# Tuning an antibody against an ATP synthase delta/epsilon domain

Our target was a bacterial protein containing the N-terminal domain of the delta/epsilon subunit of the ATP synthase F1 complex. The site lay mostly on its beta strands and adjoining loops, and our binder was an antibody Fv. All structures and verdicts on binding came from a computed interface, with nothing measured.

Here is the target: MKLSIIDTEKTTTHTVNWVELNTPVGNMVIQEKHAPIVVELAPQQELLFELKNGEKQSITIVQGVAHVTREEVKILLPLAL

And here is the starting design: VH: QVQLKQSDAELVKPGASVKISCKASGYTQIFNEAHWVKQKPEQGLDWIGYINLYDGDTKYNEKFKDKVTLTADKSSSTASMHLNSLTSEDSAVYFCKRYHDDLTYWGQGTTLTVSS VL: DILMTQSHKFMSTSVGDRVSITCKASQDIYHYVAWYQQKPGRSPKVLIYSATNRNTGVPDRFTGSGSGTDFTLTISNVQSEDLTDYFCQQVLPRPYTFGVGTKLELK

Folding the sequences together gives this model.
Amino acid sequence: MKLSIIDTEKTTTHTVNWVELNTPVGNMVIQEKHAPIVVELAPQQELLFELKNGEKQSITIVQGVAHVTREEVKILLPLAL
Amino acid sequence: QVQLKQSDAELVKPGASVKISCKASGYTQIFNEAHWVKQKPEQGLDWIGYINLYDGDTKYNEKFKDKVTLTADKSSSTASMHLNSLTSEDSAVYFCKRYHDDLTYWGQGTTLTVSS
Amino acid sequence: DILMTQSHKFMSTSVGDRVSITCKASQDIYHYVAWYQQKPGRSPKVLIYSATNRNTGVPDRFTGSGSGTDFTLTISNVQSEDLTDYFCQQVLPRPYTFGVGTKLELK
């Protein structure tokens, strides 16, 4: 599954096994072929994902939106850092 | 092409402090973690911890929590490891490691020798 | 912490042989194992990730197997350049932990 993290300047792409989203209504895990959804991310919460090699990475999201399709997850950040 | 270049070998006295750096070149990703690994002869490898160069978040192996402080400079893509109160047990080769574009990259290693 | 045990610190073999290096986890880690090769004075090189997947550019003679607690790196048709150090790493919970390594030597 493809994970793209997009700010106003750059796009970072990873091949991931899953993505864990923190949303205002709860935590959810996105895997390949997840039903399409657009969700606002809970502010100041972690985005967690498992890399192809099984290792995990995380990043604190100040503000953002997740756009989920069956093949990929796009994380849209309103500000470049 | 990503390359990780670590600082040169260090020879230091017990009780001193040292800084080991790891500079990445050729990276294109916004978000990355720099992981650190200690290798002593005959004792294998120890995972020290990581720092995320984007947000400064750190995680430490409890074994190293009081020995090591991790820092990062995002603008120069440099991660640094600070070791305090050095003893002979800290003599080792230290590696930085990073994941980029589905590949794992290792620095060349930095040899630290703590000797009276 | 999860202990990764490699039962043999040294193994003797000959060029052309088949050798199996083992690694045992102190608890179930599913498939979350990587295998590394390290030559003297060099940084580690990933051979296998997720217990069975060969990393890009790794020769077919390197095969990973196992799951749960028991893992094996098998080298078929050993070459002279394969006579070096091999170790496993678990990547499920932090702290990530390594086996102490197995040195493959000429018989």

Let's get our bearings. The heavy chain met the target around K10 to T15 and Q57 to T60, while both chains approached the stretch from E50 to K56. I'll call binder residues heavy or light, numbered sequentially along each chain; all others belong to the target.

## Step 1: heavy E to Y at position 33

We began with heavy E to Y at position 33, and predicted binding was far weaker. The glutamate, in CDR-H1, had rested against Q57. With tyrosine, no reliable pose emerged, so perhaps the ring was too bulky for this spot.

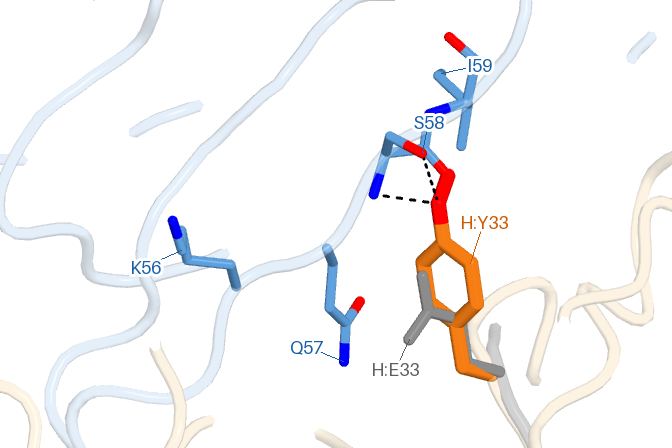
Heavy E to Y at position 33 near target K56, Q57, S58 and I59, with the old side chain gray, the new one orange and the target's residues blue. Dashes in these pictures mark polar contacts in a single prediction; the text follows the consensus of the predictions, so the two can differ.

## Step 2: heavy F to I at position 31

Heavy F to I at position 31 came out far behind in the prediction. This CDR-H1 phenylalanine had lain against the hydrophobic I5 and I59, and the variant could not be placed with confidence. In this design, the shorter isoleucine may have left that patch poorly covered.

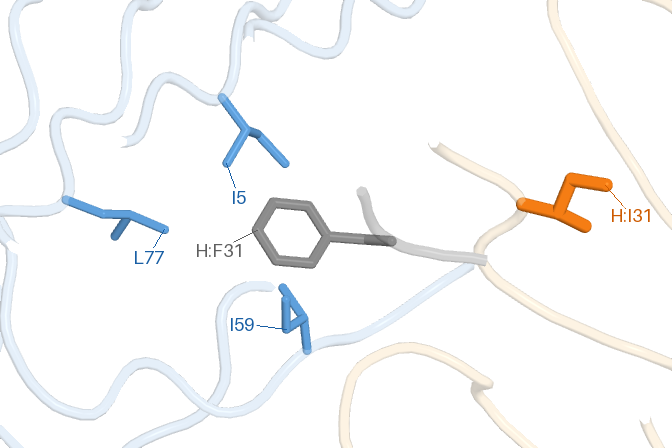
Heavy F to I at position 31, laid onto the earlier pose, with target I5, I59 and L77.

## Step 3: light Y to K at position 96

With light Y to K at position 96, in CDR-L3, predicted binding was much weaker. The tyrosine had leaned on E55. You might expect lysine to suit a glutamate, but the model found no convincing pose, suggesting that charge could not replace the tyrosine's fit.

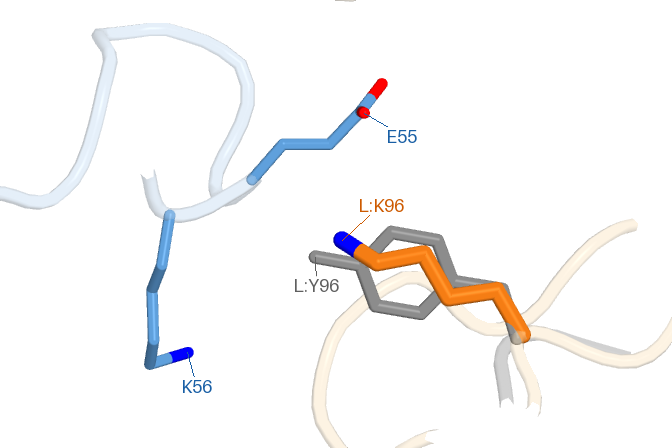
Light Y to K at position 96, laid onto the earlier pose, with target E55 and K56.

## Step 4: light S to D at position 50

Light S to D at position 50 fell well behind in the prediction. The CDR-L2 serine had only grazed K52, N53 and G54, and aspartate left the pose uncertain. A negative charge may have been unwelcome near the backbone carbonyls there.

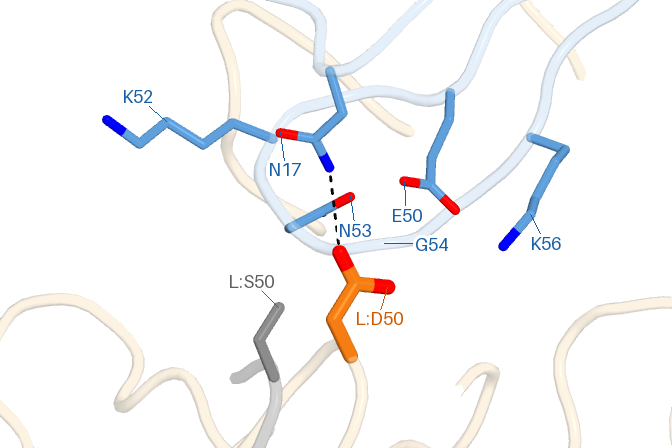
Light S to D at position 50, with target residues including K52, N53 and G54.

## Step 5: light R to Y at position 94

Next came light R to Y at position 94, and predicted binding was stronger. The CDR-L3 arginine had hydrogen-bonded to the backbone of K56. Tyrosine merely brushed that residue, but the backbone of light L92 gained a hydrogen bond to it. Removing a positive charge near a lysine may also have helped. This became the running best.

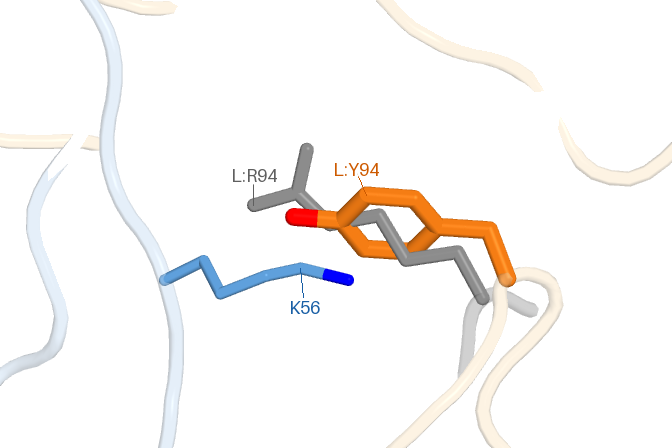
Light R to Y at position 94, beside target K56.

## Step 6: heavy N to L at position 32, light S to N at position 50

Together, heavy N to L at position 32 and light S to N at position 50 came out ahead in the prediction. Heavy N32 had hardly reached Q57, whereas leucine settled against H14 and F49, plausible partners for a hydrophobic side chain. Light N50, whose neutral amide could donate hydrogen bonds, made one to the K52 backbone.

Meanwhile, heavy Q29 lost its packing on H14, and heavy F31 let go of I5 and H14. We carried both substitutions forward, though we could not divide the credit.

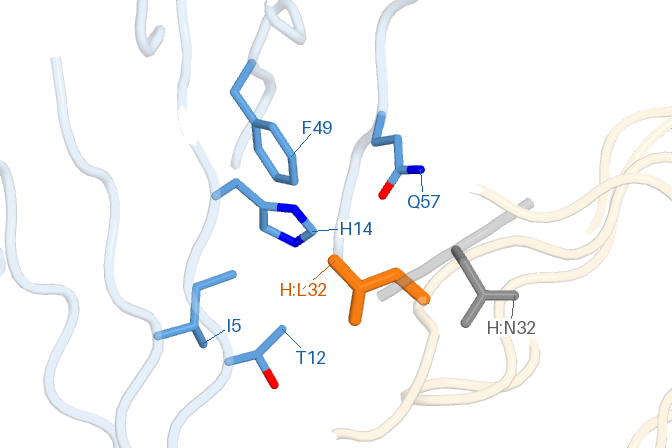
Heavy N to L at position 32, with target I5, T12, H14, F49 and Q57.

## Step 7: heavy E to Y at position 33

On this new background, heavy E to Y at position 33 left predicted binding far weaker. This time there was a pose, and tyrosine lay against Q57 just as glutamate had. That contact did not explain the loss.

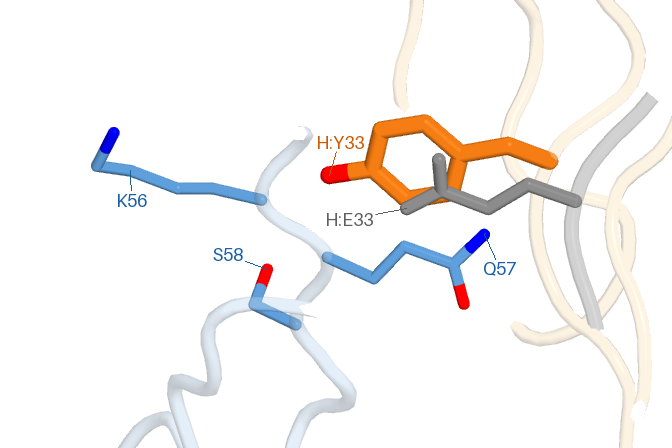
Heavy E to Y at position 33, with target K56, Q57 and S58.

## Step 8: heavy F to I at position 31

Heavy F to I at position 31 also returned, and came out ahead in the prediction. Neither side chain now held a steady contact with the target. Elsewhere, heavy Q29 gained packing on T12, heavy D55 a hydrogen bond to T60, and light N50 packing on N53.

Why the reversal from step 2? Plausibly, the ring became dispensable once heavy L32 occupied the nearby surface. The isoleucine joined the running best.

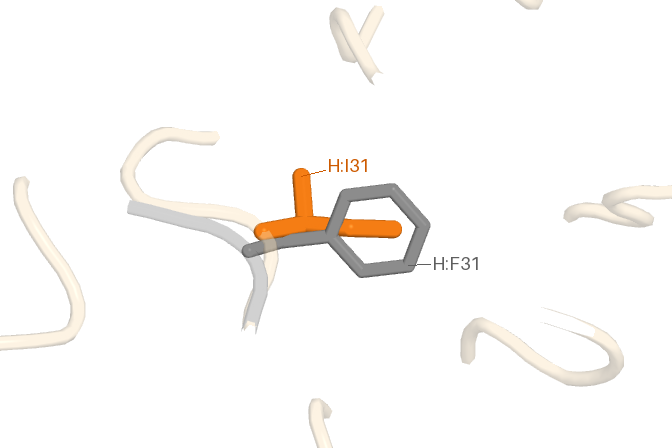
Heavy F to I at position 31, with no target residue close enough to draw.

## Step 9: heavy D to S at position 55, heavy Y to I at position 99

Pairing heavy D to S at position 55 with heavy Y to I at position 99 made predicted binding much weaker. In CDR-H2, the aspartate had hydrogen-bonded to the side chain and backbone of T60; serine only skimmed I59. In CDR-H3, the tyrosine had covered L51 and N53; isoleucine kept just L51. The pose shifted, and heavy Q29 lost its hold on T12 and T13. Either substitution could have been responsible.

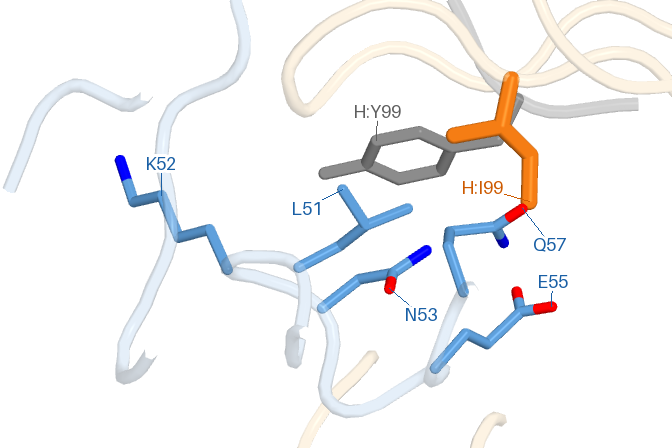
Heavy Y to I at position 99, with target residues including L51 and N53.

## Step 10: light L to V at position 92

After light L to V at position 92, predicted binding was about the same. The CDR-L3 leucine had been only lightly in touch with K56, and valine made no lasting contact, so this side chain probably contributed little. We kept leucine.

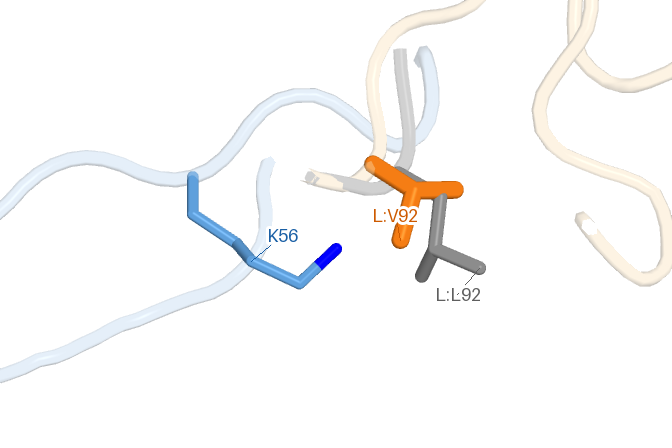
Light L to V at position 92, near target K56.

## Step 11: heavy N to D at position 52, light Y to F at position 96

Heavy N to D at position 52, with light Y to F at position 96, came out far behind in the prediction. Heavy N52, in CDR-H2, had hydrogen-bonded to the S58 backbone, and light Y96 had rested on E55. No trustworthy pose remained. Both substitutions removed a hydrogen-bond donor, but we could not tell which mattered.

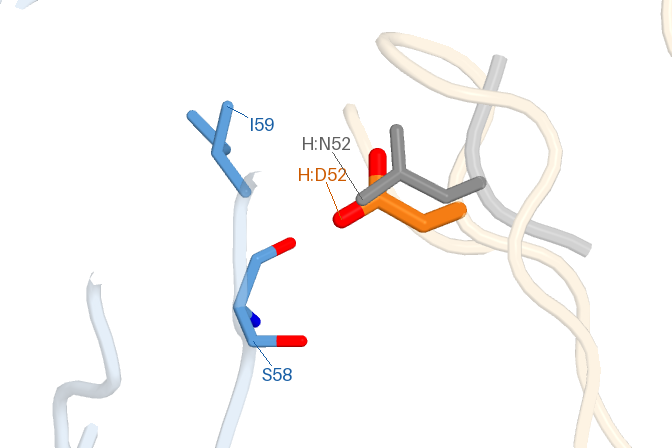
Heavy N to D at position 52, laid onto the earlier pose, with target S58 and I59.

## Step 12: heavy Y to L at position 99, light V to I at position 91

For heavy Y to L at position 99 plus light V to I at position 91, predicted binding was far weaker. The leucine kept L51 but traded N53 for E55. The isoleucine, in CDR-L3, added G54 to the valine's contact with E55.

Heavy I30 gained packing on K10, but heavy Q29 lost its packing on T13, heavy L32 left Q57, and heavy D102 lost its hydrogen bond to T15. The pair may have unsettled the wider fit.

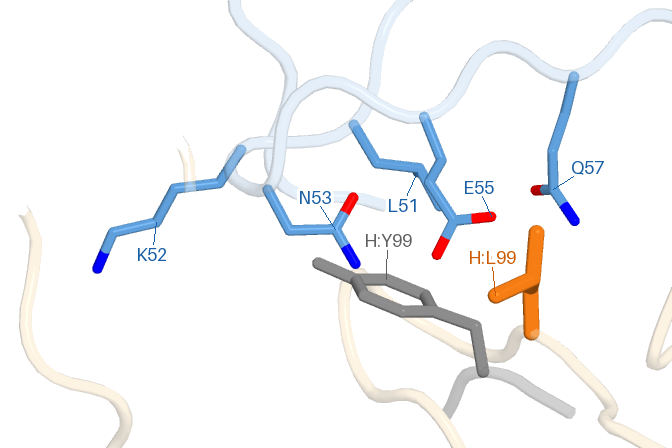
Heavy Y to L at position 99, with target residues including L51, N53 and E55.

## Step 13: heavy Y to N at position 99

On its own, heavy Y to N at position 99 finished far behind in the prediction. Asparagine still touched L51 and hydrogen-bonded to N53 and E55. Heavy T104 also bonded to N53 and heavy I30 reached K10, while heavy Q29 lost packing on T13.

Notice that new hydrogen bonds did not rescue it. Taken with the isoleucine and leucine variants, this suggested that the broad ring across L51 and N53 mattered.

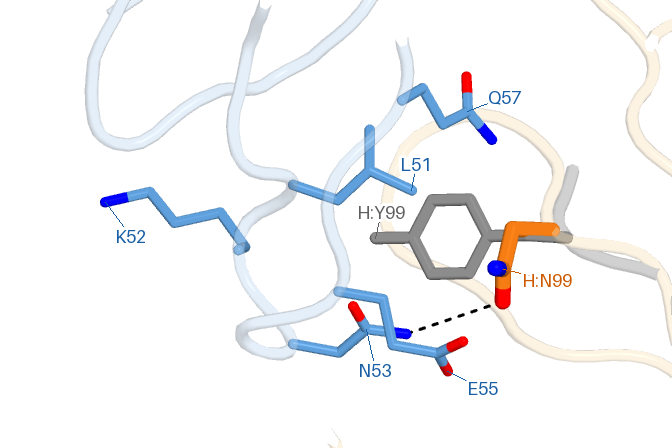
Heavy Y to N at position 99, with target residues including L51, N53 and E55.

## Step 14: heavy N to Y at position 52

Predicted binding was much weaker with heavy N to Y at position 52. The asparagine had bonded to the S58 backbone, and tyrosine yielded no dependable pose. Considering aspartate too, I would infer that this spot suited a compact, neutral amide.

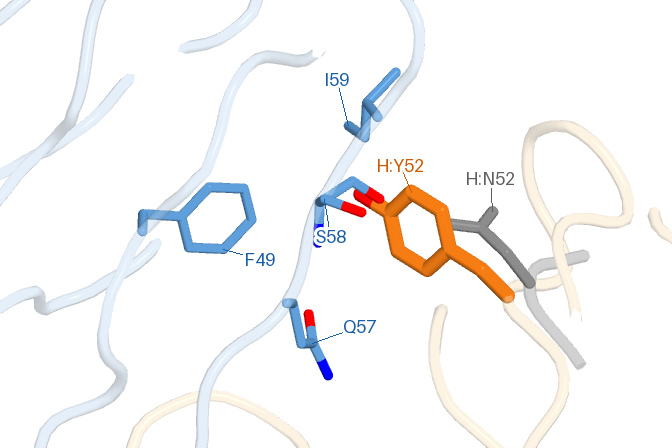
Heavy N to Y at position 52, laid onto the earlier pose, with target F49, Q57, S58 and I59.

## Step 15: light N to D at position 55

Light N to D at position 55 came out roughly level in the prediction. Neither residue at this CDR-L2 position engaged the target steadily. Heavy E33 gained a hydrogen bond to Q57, while light N50 lost packing on N53. The running best stood.

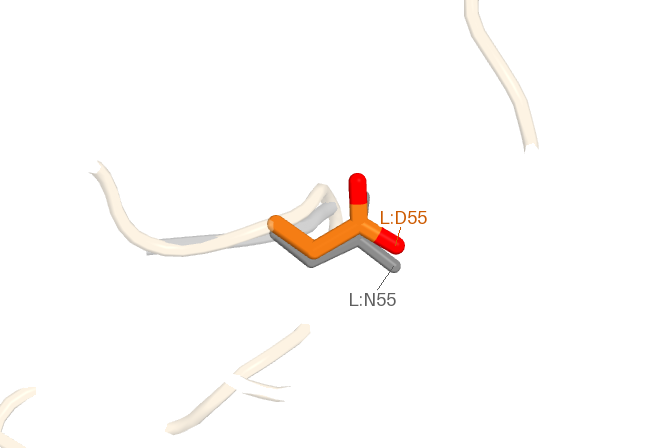
Light N to D at position 55, with no target residue close enough to draw.

## What this target wanted

The overall best came from step 8, carrying heavy I31 and L32 with light N50 and Y94. Its modelled interface was confident, and its predicted binding was far stronger than at the start.

Here is its sequence: VH: QVQLKQSDAELVKPGASVKISCKASGYTQIILEAHWVKQKPEQGLDWIGYINLYDGDTKYNEKFKDKVTLTADKSSSTASMHLNSLTSEDSAVYFCKRYHDDLTYWGQGTTLTVSS VL: DILMTQSHKFMSTSVGDRVSITCKASQDIYHYVAWYQQKPGRSPKVLIYNATNRNTGVPDRFTGSGSGTDFTLTISNVQSEDLTDYFCQQVLPYPYTFGVGTKLELK

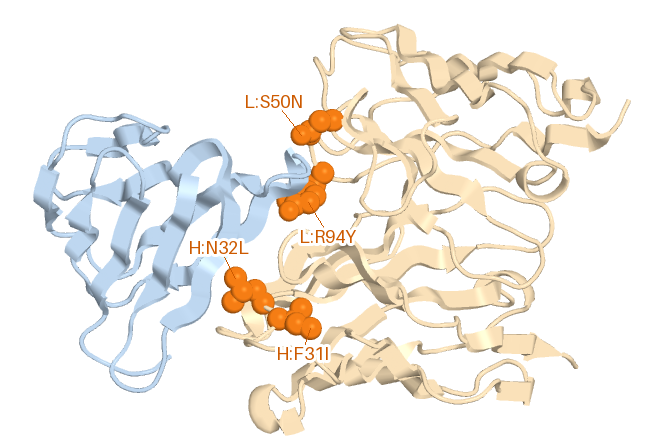
The final complex, with the target pale blue, the binder pale orange and side chains that differ from the start as orange spheres.

So what did the predictions favor? They favored an aromatic heavy Y99 over L51 and N53, an amide at heavy N52 against the S58 backbone, and heavy E33 and light Y96 beside Q57 and E55, respectively. As a pair, they favored hydrophobic heavy L32 on H14, F49, Q57 and I59, and neutral light N50 bonding to the K52 and G54 backbone. Tyrosine beat arginine at light 94.

Around that core, heavy Q29 held T13, heavy D55 held T60, heavy K97 formed a salt bridge with E55, and light Y32 and Y49 covered the E50 to G54 turn, though none was tested alone.

The predictions argued against tyrosine at heavy 33 or 52, aspartate at light 50, lysine at light 96, and smaller side chains at heavy 99. And they favored giving up the ring at heavy 31 only once it had stopped touching the target.